The target was a CdiI immunity protein domain-containing protein from Methylocystis bryophila, possibly just one domain of it. Its site combined helical surface with two loops, one bearing an exposed tryptophan and the other a run of acidic residues.

Target sequence: MHTPKEFVTLCRWFHQDCFWGHETGEQAVEAAISNANLSAAELKVVSAYLDELLSGQYKDEQLERIWRKSGAGVSILTEDEGNAAGFLRGLRSMIDDLTRPSAH

The starting binder was a nanobody (VHH): QVQLQESGGGLVQAGGSLRLSCAASGSTSSIISMGWYRQAPGKQRELVAVIYEGGTYYADSVKGRFTISRDNAKNTVYLQMDSLRPEDTAVYYCNATSARGFVEFYWGQGTQVTVSS

Folding the sequences together gives this model.
Amino acid sequence: MHTPKEFVTLCRWFHQDCFWGHETGEQAVEAAISNANLSAAELKVVSAYLDELLSGQYKDEQLERIWRKSGAGVSILTEDEGNAAGFLRGLRSMIDDLTRPSAH
Amino acid sequence: QVQLQESGGGLVQAGGSLRLSCAASGSTSSIISMGWYRQAPGKQRELVAVIYEGGTYYADSVKGRFTISRDNAKNTVYLQMDSLRPEDTAVYYCNATSARGFVEFYWGQGTQVTVSS
């Protein structure tokens, strides 16, 4: 499996401090996506990769390893089964919201 | 759901010390960091200190005077505040970041710290 450089660029904005100083977690994630400064075409690459990760072929521990190896500074693994997949699904959805032309 | 209960606030003279506590209860296994924020009258809430798996962080205005620590067995975070100054006067809020679901922030109700000169 090849991790796209666009995904790595995004993951690096999930610093250990990325959630600090925000009122909600959604605001913090939106800020990380914006700070990555990826084009619409690059975000499409990220979205396609997230769809592969969410195919059902990966356990949460595998998703956590990919996430952290891609440069993320925060863990998305919990004791709840499916939580890492759930986080990545939420990220995938937020990218769609931010790139939807008619929303703005 | 995570509930956060702050305690330890009060009135103290400049140069004094206080220790704040924040006890977390409920679904605490998914908490990835806990921290302290403060809000002075007429100002925005600002970050003071955070404790997480990789270490601690302090705002520049409190470095060397404040110490954050955690008792994992009690799901409790502490803020030891030494060499207090009048400008430290604020409502101090505990915050927890949970990785459950997507990303959820939980806030305590706040505890007042008043530093008199």

Residues were numbered sequentially along each chain, not by an antibody scheme. All structures and changes in binding came from computation, not experiment. Each candidate was built on the current lead, initially the starting nanobody, and compared with it. Mutations always refer to the binder.

The first candidate carried Thr97→Ile in CDR3, where threonine lay against target Phe19. It was superior by the score and became the current lead. Isoleucine kept that contact, although binder Leu47 lost touch with target Trp20. Replacing a hydroxyl with hydrocarbon probably suited the neighbouring aromatic ring.

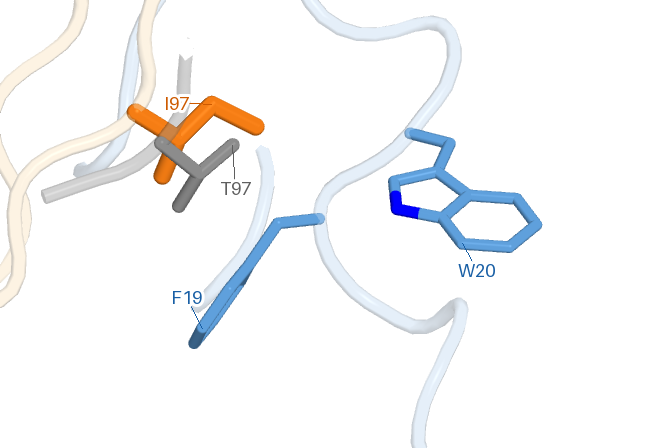
Thr97→Ile beside target Phe19 and Trp20, with the old side chain in gray, the new one in orange and target residues in blue. In every panel, a dashed line is a polar contact in that particular model; only those that persist from model to model count as bonds in the text.

Phe105→Trp enlarged a CDR3 ring that rested on target Phe19 and the stretch from His22 to Gly25. By the score, this candidate was far inferior. The complex could not be modelled with confidence, and the indole may have been too bulky for that surface.

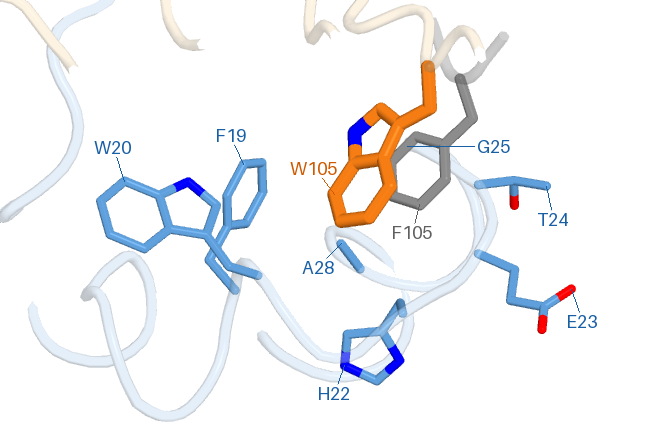
Phe105→Trp with target Phe19, Trp20, His22 to Gly25 and Ala28.

Tyr52→Phe and Tyr57→His in CDR2 came with Gly101→Lys in CDR3. Both tyrosines touched target Trp20, Tyr52 also met Gln16, and the glycine backbone hydrogen-bonded to target Asn83 and Phe87. The score rated the combination inferior. The new rings preserved the packing, but Lys101 lacked the bond to Asn83, a possible cost that could not be separated from the other changes.

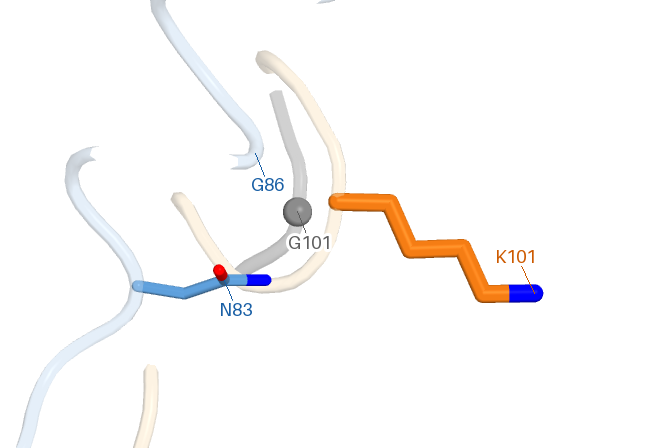
Gly101→Lys near target Asn83 and Gly86.

Another candidate combined Tyr52→Ile, Gly101→Met and Phe105→Val, altering the ring on target Gln16 and Trp20, the glycine bonded to Asn83 and Phe87, and the ring along His22 to Gly25. It proved far inferior by the score and had no reliable placement. Losing both aromatic rings may have removed too much packing.

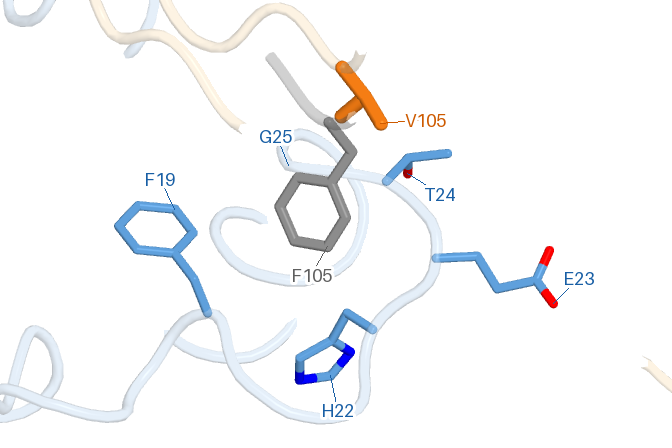
Phe105→Val with target Phe19 and His22 to Gly25.

Ala99→Ser, Phe102→Tyr and Phe105→Ile all fell in CDR3. The Ala99 backbone had bonded to target Asn83, Phe102 had sat among target Val29, Phe87, Gly90, Leu91 and Met94, and Phe105 had covered Phe19 and His22 to Gly25. This candidate was inferior by the score. Ser99 lost the bond, Tyr102 retained only Gly90, and Ile105 no longer reached Phe19. A hydroxyl at binder position 102 plausibly fitted poorly in such a nonpolar pocket.

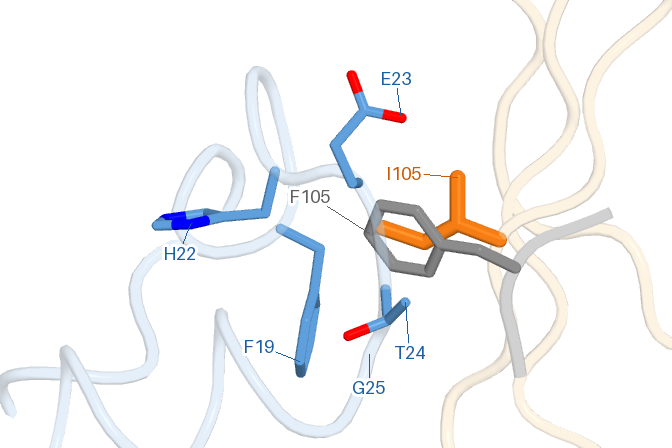
Phe105→Ile with target Phe19 and His22 to Gly25.

Tyr57→Glu and Phe105→Val replaced a ring on target Trp20 and the ring over Phe19 and His22 to Gly25. The pair came out far inferior by the score, with no dependable model of the complex. Glutamate would be a poor packing partner for tryptophan, though the shorter valine could equally have been responsible.

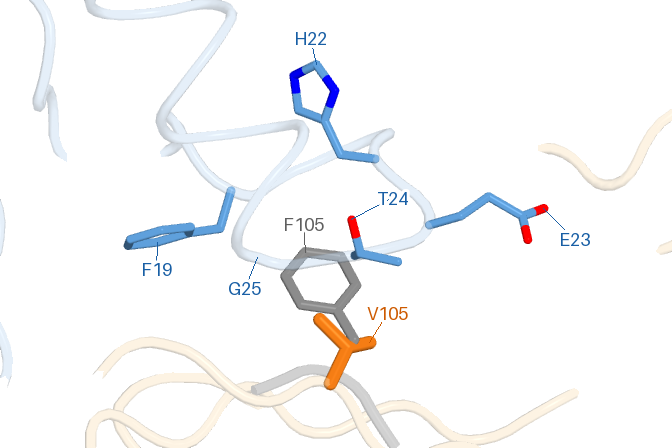
Phe105→Val against target Phe19 and the His22 to Gly25 stretch.

Tyr52→Arg, on its own, changed the CDR2 residue lying on target Gln16 and Trp20. The result was inferior by the score. Arginine still touched Gln16 and formed a salt bridge with target Asp17, but both it and binder Tyr57 lost Trp20. The exposed charge pair apparently did not repay the lost aromatic packing.

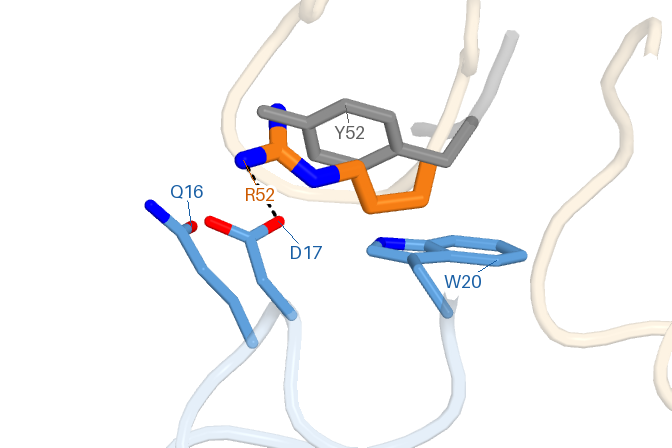
Tyr52→Arg with target Gln16, Asp17 and Trp20.

Ser29→Val in CDR1 was paired with Tyr52→Asn. The serine only grazed target Glu79 and Asp80, while the tyrosine contacted Gln16 and Trp20. By the score, the candidate was inferior to the current lead. Val29 of the binder settled against Asp80, and Asn52 bonded to the Gln16 backbone but left Trp20, again suggesting that a polar contact was a poor substitute for the ring.

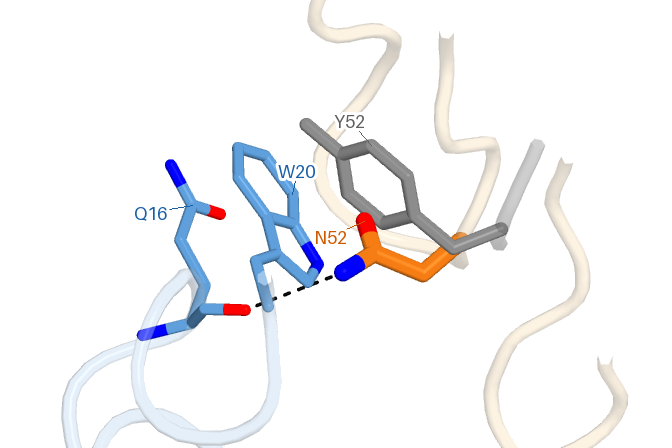
Tyr52→Asn with target Gln16 and Trp20.

Arg100→Asn, Phe102→Trp and Val103→Phe changed consecutive or nearby CDR3 residues. Arg100 had formed a salt bridge with target Asp80, Phe102 had occupied the nonpolar pocket, and Val103 had touched target Phe19, Gly25 and Phe87. Superior by the score, this candidate became the current lead with all three mutations. Asn100 bonded to target Glu81, Trp102 kept the pocket contacts, and Phe103 extended to target Phe14, Val29, Val74 and Ile76. Greater hydrophobic burial may have outweighed the lost salt bridge and the Ala99 bond to Asn83, but no mutation was isolated.

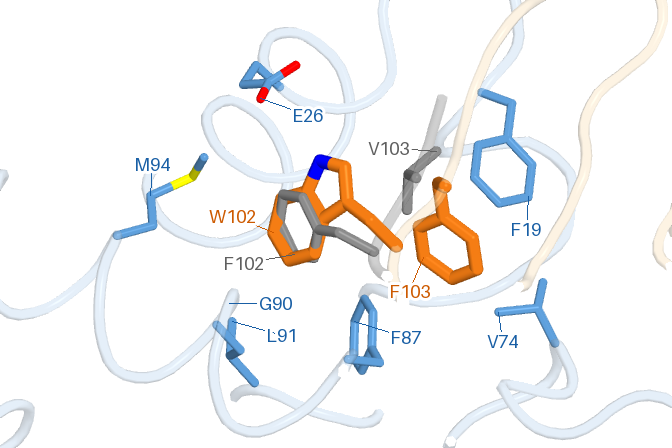
Phe102→Trp and Val103→Phe among target Phe19, Glu26, Val74, Phe87, Gly90, Leu91 and Met94.

Ala99→Ile came with the reversal Phe103→Val. The alanine by then only brushed target Ser75, Ile76 and Thr78, whereas the phenylalanine reached widely, including to Val74 and Ile76. The score judged the pair superior, and both were carried forward. Ile99 took over Val74 and Ile76, while Val103 lay on target Gly25, Val29 and Phe87. Binder Ile32 also gained Val74 and a backbone bond to target Gln16. Two branched side chains perhaps shared this surface better than one large ring covered it.

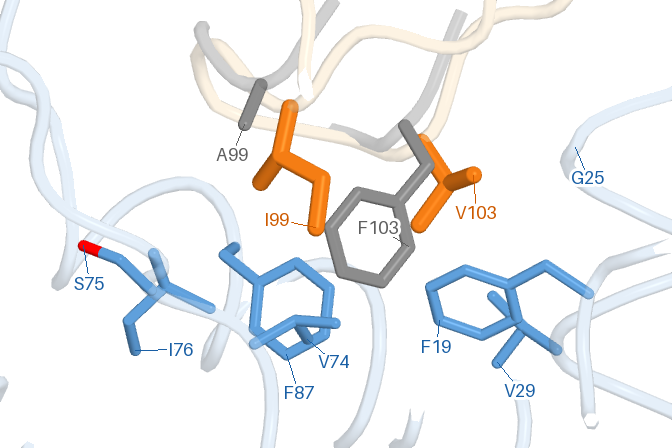
Phe103→Val and Ala99→Ile with target Phe19, Gly25, Val29, Val74 to Ile76 and Phe87.

Ser29→Gln, Tyr52→Thr and Trp102→Tyr altered a serine now bonded to target Asp80, the ring on Gln16 and Trp20, and the pocket tryptophan, which also bonded to target Glu26. This candidate was inferior by the score. Gln29 scarcely met the acidic loop, Thr52 kept only Gln16, and Tyr102 made no stable contact. As before, tyrosine seemed ill suited to the pocket, though it was not tested alone.

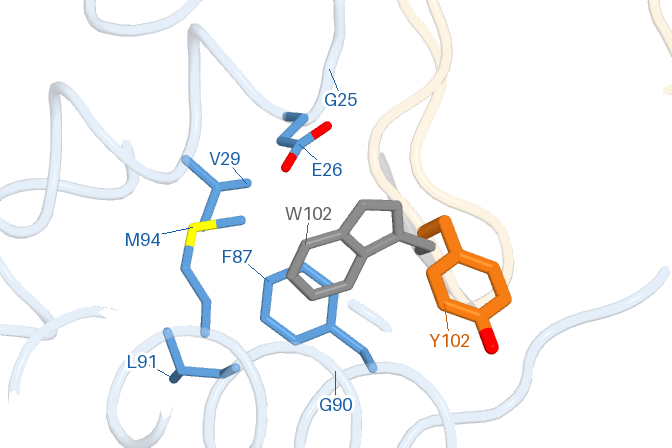
Trp102→Tyr with target Gly25, Glu26, Val29, Phe87, Gly90, Leu91 and Met94.

Ser33→Asn in CDR1 and Tyr52→Gly both faced target Gln16 and Trp20, which the serine skimmed and the tyrosine pressed against. Together they were inferior by the score. Asn33 stayed marginal and Gly52 hardly touched the target. Binder Gly54 gained a backbone bond to Gln16, which probably could not replace the missing ring.

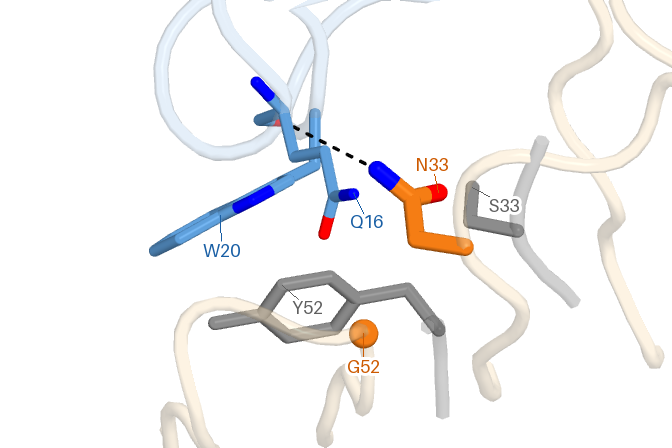
Ser33→Asn and Tyr52→Gly near target Gln16 and Trp20.

Ser33→Arg, Val50→Ile and Phe105→Gly changed that same marginal serine, a CDR2 valine on target Trp20, and the ring spanning target Phe19, His22 to Gly25 and Ala28. The score placed this candidate as far inferior. Arg33 bonded to the backbone of Phe19 and His22, and Ile50 stayed on Trp20, but Gly105 held no lasting contact. Binder Tyr37 also lost its bond to target Gly21. The bare surface left at position 105 was a likely contributor.

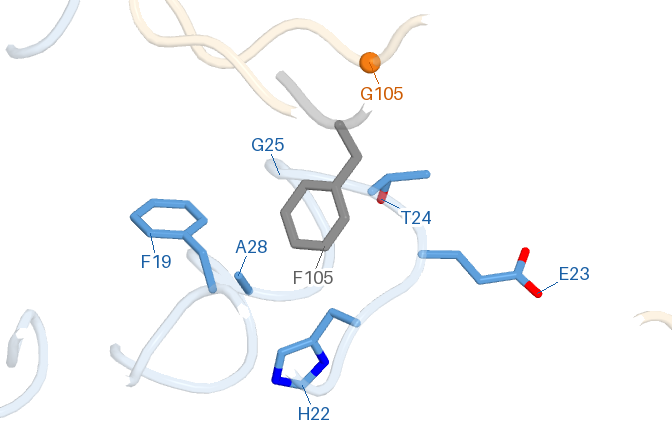
Phe105→Gly with target Phe19, His22 to Gly25 and Ala28.

Ile99→Phe and Phe105→Gln replaced the residues covering target Val74 and Ile76 and the surface from Phe19 to Ala28. This pair was far inferior by the score. Phe99 shifted to target Ile76, Thr78 and Phe87, while Gln105 bonded to the backbone of Phe19 and His22 and touched Glu23 and Thr24. Binder Ile32 lost Val74 and its bond to Gln16. Crowding at 99, polarity at 105, or both could have explained the drop.

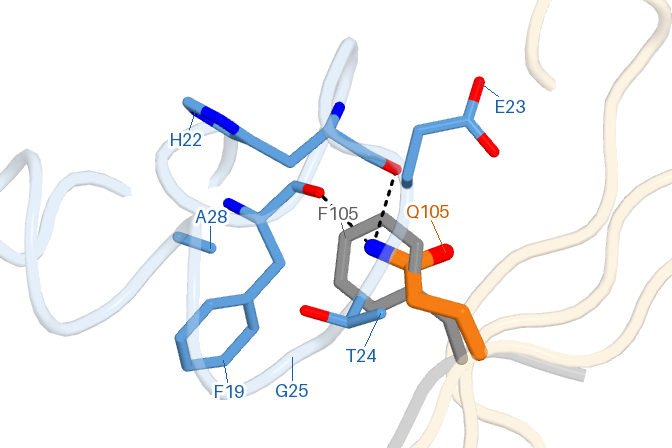
Phe105→Gln with target Phe19, His22 to Gly25 and Ala28.

Val50→Thr, Ile97→Leu and Ile99→Glu affected residues touching target Trp20, Phe19, and Val74 with Ile76, respectively. By the score the candidate was far inferior, and its position on the target was uncertain. A carboxylate against valine and isoleucine was a plausible cause, though no contacts were available to confirm it.

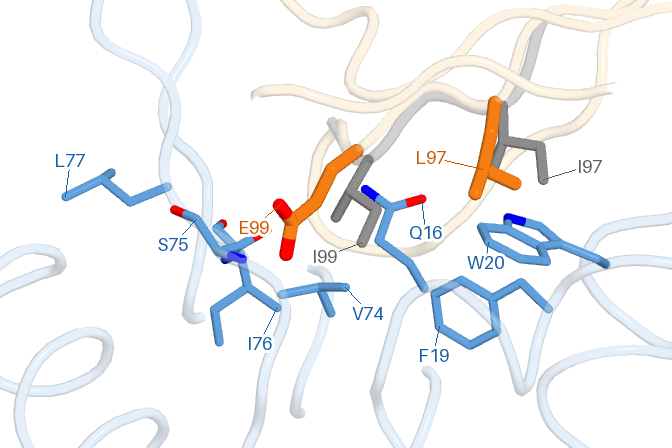
Ile99→Glu and Ile97→Leu, laid onto the earlier design's pose, with target Gln16, Phe19, Trp20 and Val74 to Leu77.

Tyr52→Ile, Ile97→Lys and Gly101→Ala changed the ring on target Gln16 and Trp20, the isoleucine on Phe19, and the glycine bonded to the Phe87 backbone. The outcome was far inferior by the score, and no trustworthy complex emerged. Burying lysine beside Phe19 may have been costly, as may either accompanying mutation.

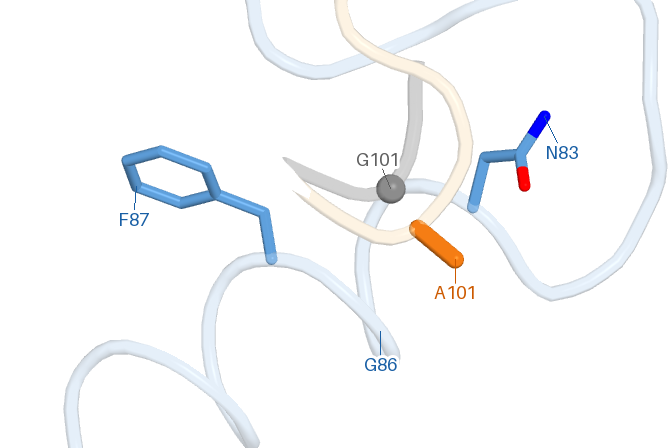
Gly101→Ala near target Asn83, Gly86 and Phe87.

Ser27→Arg and Ser30→Asn in CDR1 accompanied Phe105→Leu. The serines had made only glancing contact with target Glu81 and Thr78, respectively, and the ring had spanned Phe19, His22 to Gly25 and Ala28. The candidate was superior by the score, and all three mutations entered the current lead. Arg27 formed a salt bridge with target Asp80, Asn30 rested on Thr78, and Leu105 retained His22 to Thr24. Binder Arg45 paired with target Glu23, Ile99 reached Phe87, and Asn100 switched from Glu81 to Asn83. The added charge pairing may have driven the gain, with leucine merely tolerated.

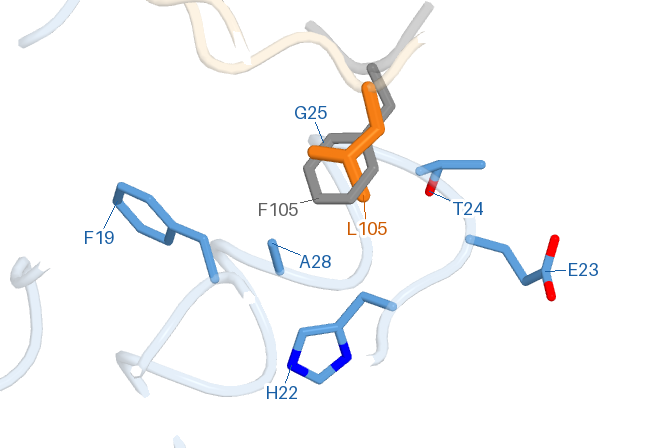
Phe105→Leu with target Phe19, His22 to Gly25 and Ala28.

Tyr52→Val, Gly101→Lys and Leu105→Arg altered the contacts with target Gln16 and Trp20, the Phe87 backbone, and His22 to Thr24. The score marked this candidate far inferior. Val52 lost Trp20, while Lys101 kept the backbone bond and added one to Asn83. Arg105 turned to Trp20 and the His22 backbone, leaving Glu23 and Thr24, and binder Ile32 lost Gln16. The new hydrogen bonds apparently did not offset the lost packing.

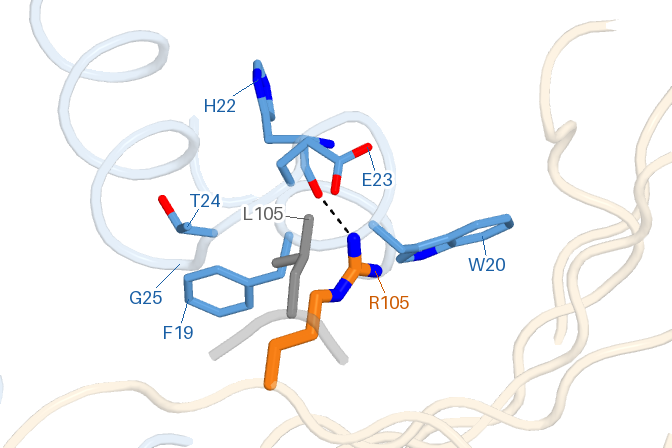
Leu105→Arg with target Phe19, Trp20 and His22 to Gly25.

The best design overall carried Ser27→Arg, Ser30→Asn, Thr97→Ile, Ala99→Ile, Arg100→Asn, Phe102→Trp and Phe105→Leu. It was far superior to the start by the score, with a confidently predicted interface.

Final sequence: QVQLQESGGGLVQAGGSLRLSCAASGRTSNIISMGWYRQAPGKQRELVAVIYEGGTYYADSVKGRFTISRDNAKNTVYLQMDSLRPEDTAVYYCNAISINGWVELYWGQGTQVTVSS

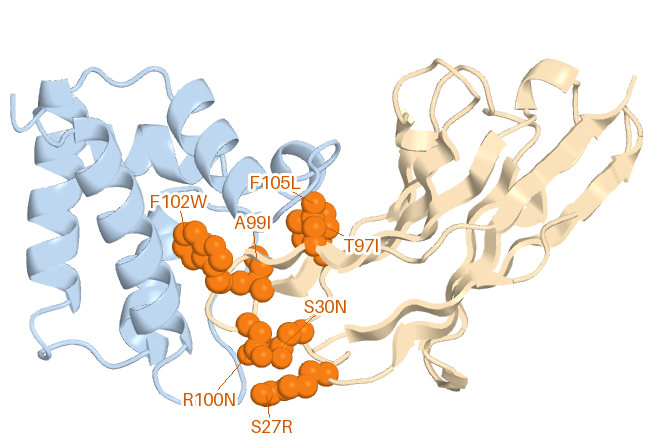
The whole final complex, with the target in pale blue, the binder in pale orange and side chains that differ from the start as orange spheres.

The predictions favored a nonpolar CDR3 centre: tryptophan or phenylalanine at binder 102 in the pocket around target Phe87, Leu91 and Met94, isoleucine at 97 on Phe19, and isoleucine at 99 on Val74 and Ile76, with valine at 103. Every lead kept Gly101 and surrounded target Trp20 with binder Val50, Tyr52 and Tyr57. Position 105 did best with leucine or phenylalanine along the target's His22 loop. Charge appeared useful at the rim, where binder Arg27 and Arg45 met target Asp80 and Glu23. The predictions disfavored tryptophan at 105 and arginine at 52, each tested alone. With less certainty, because those mutations came in combinations, they also argued against tyrosine at 102, charges at 97 or 99, small or polar residues at 105, and giving up the ring at 52.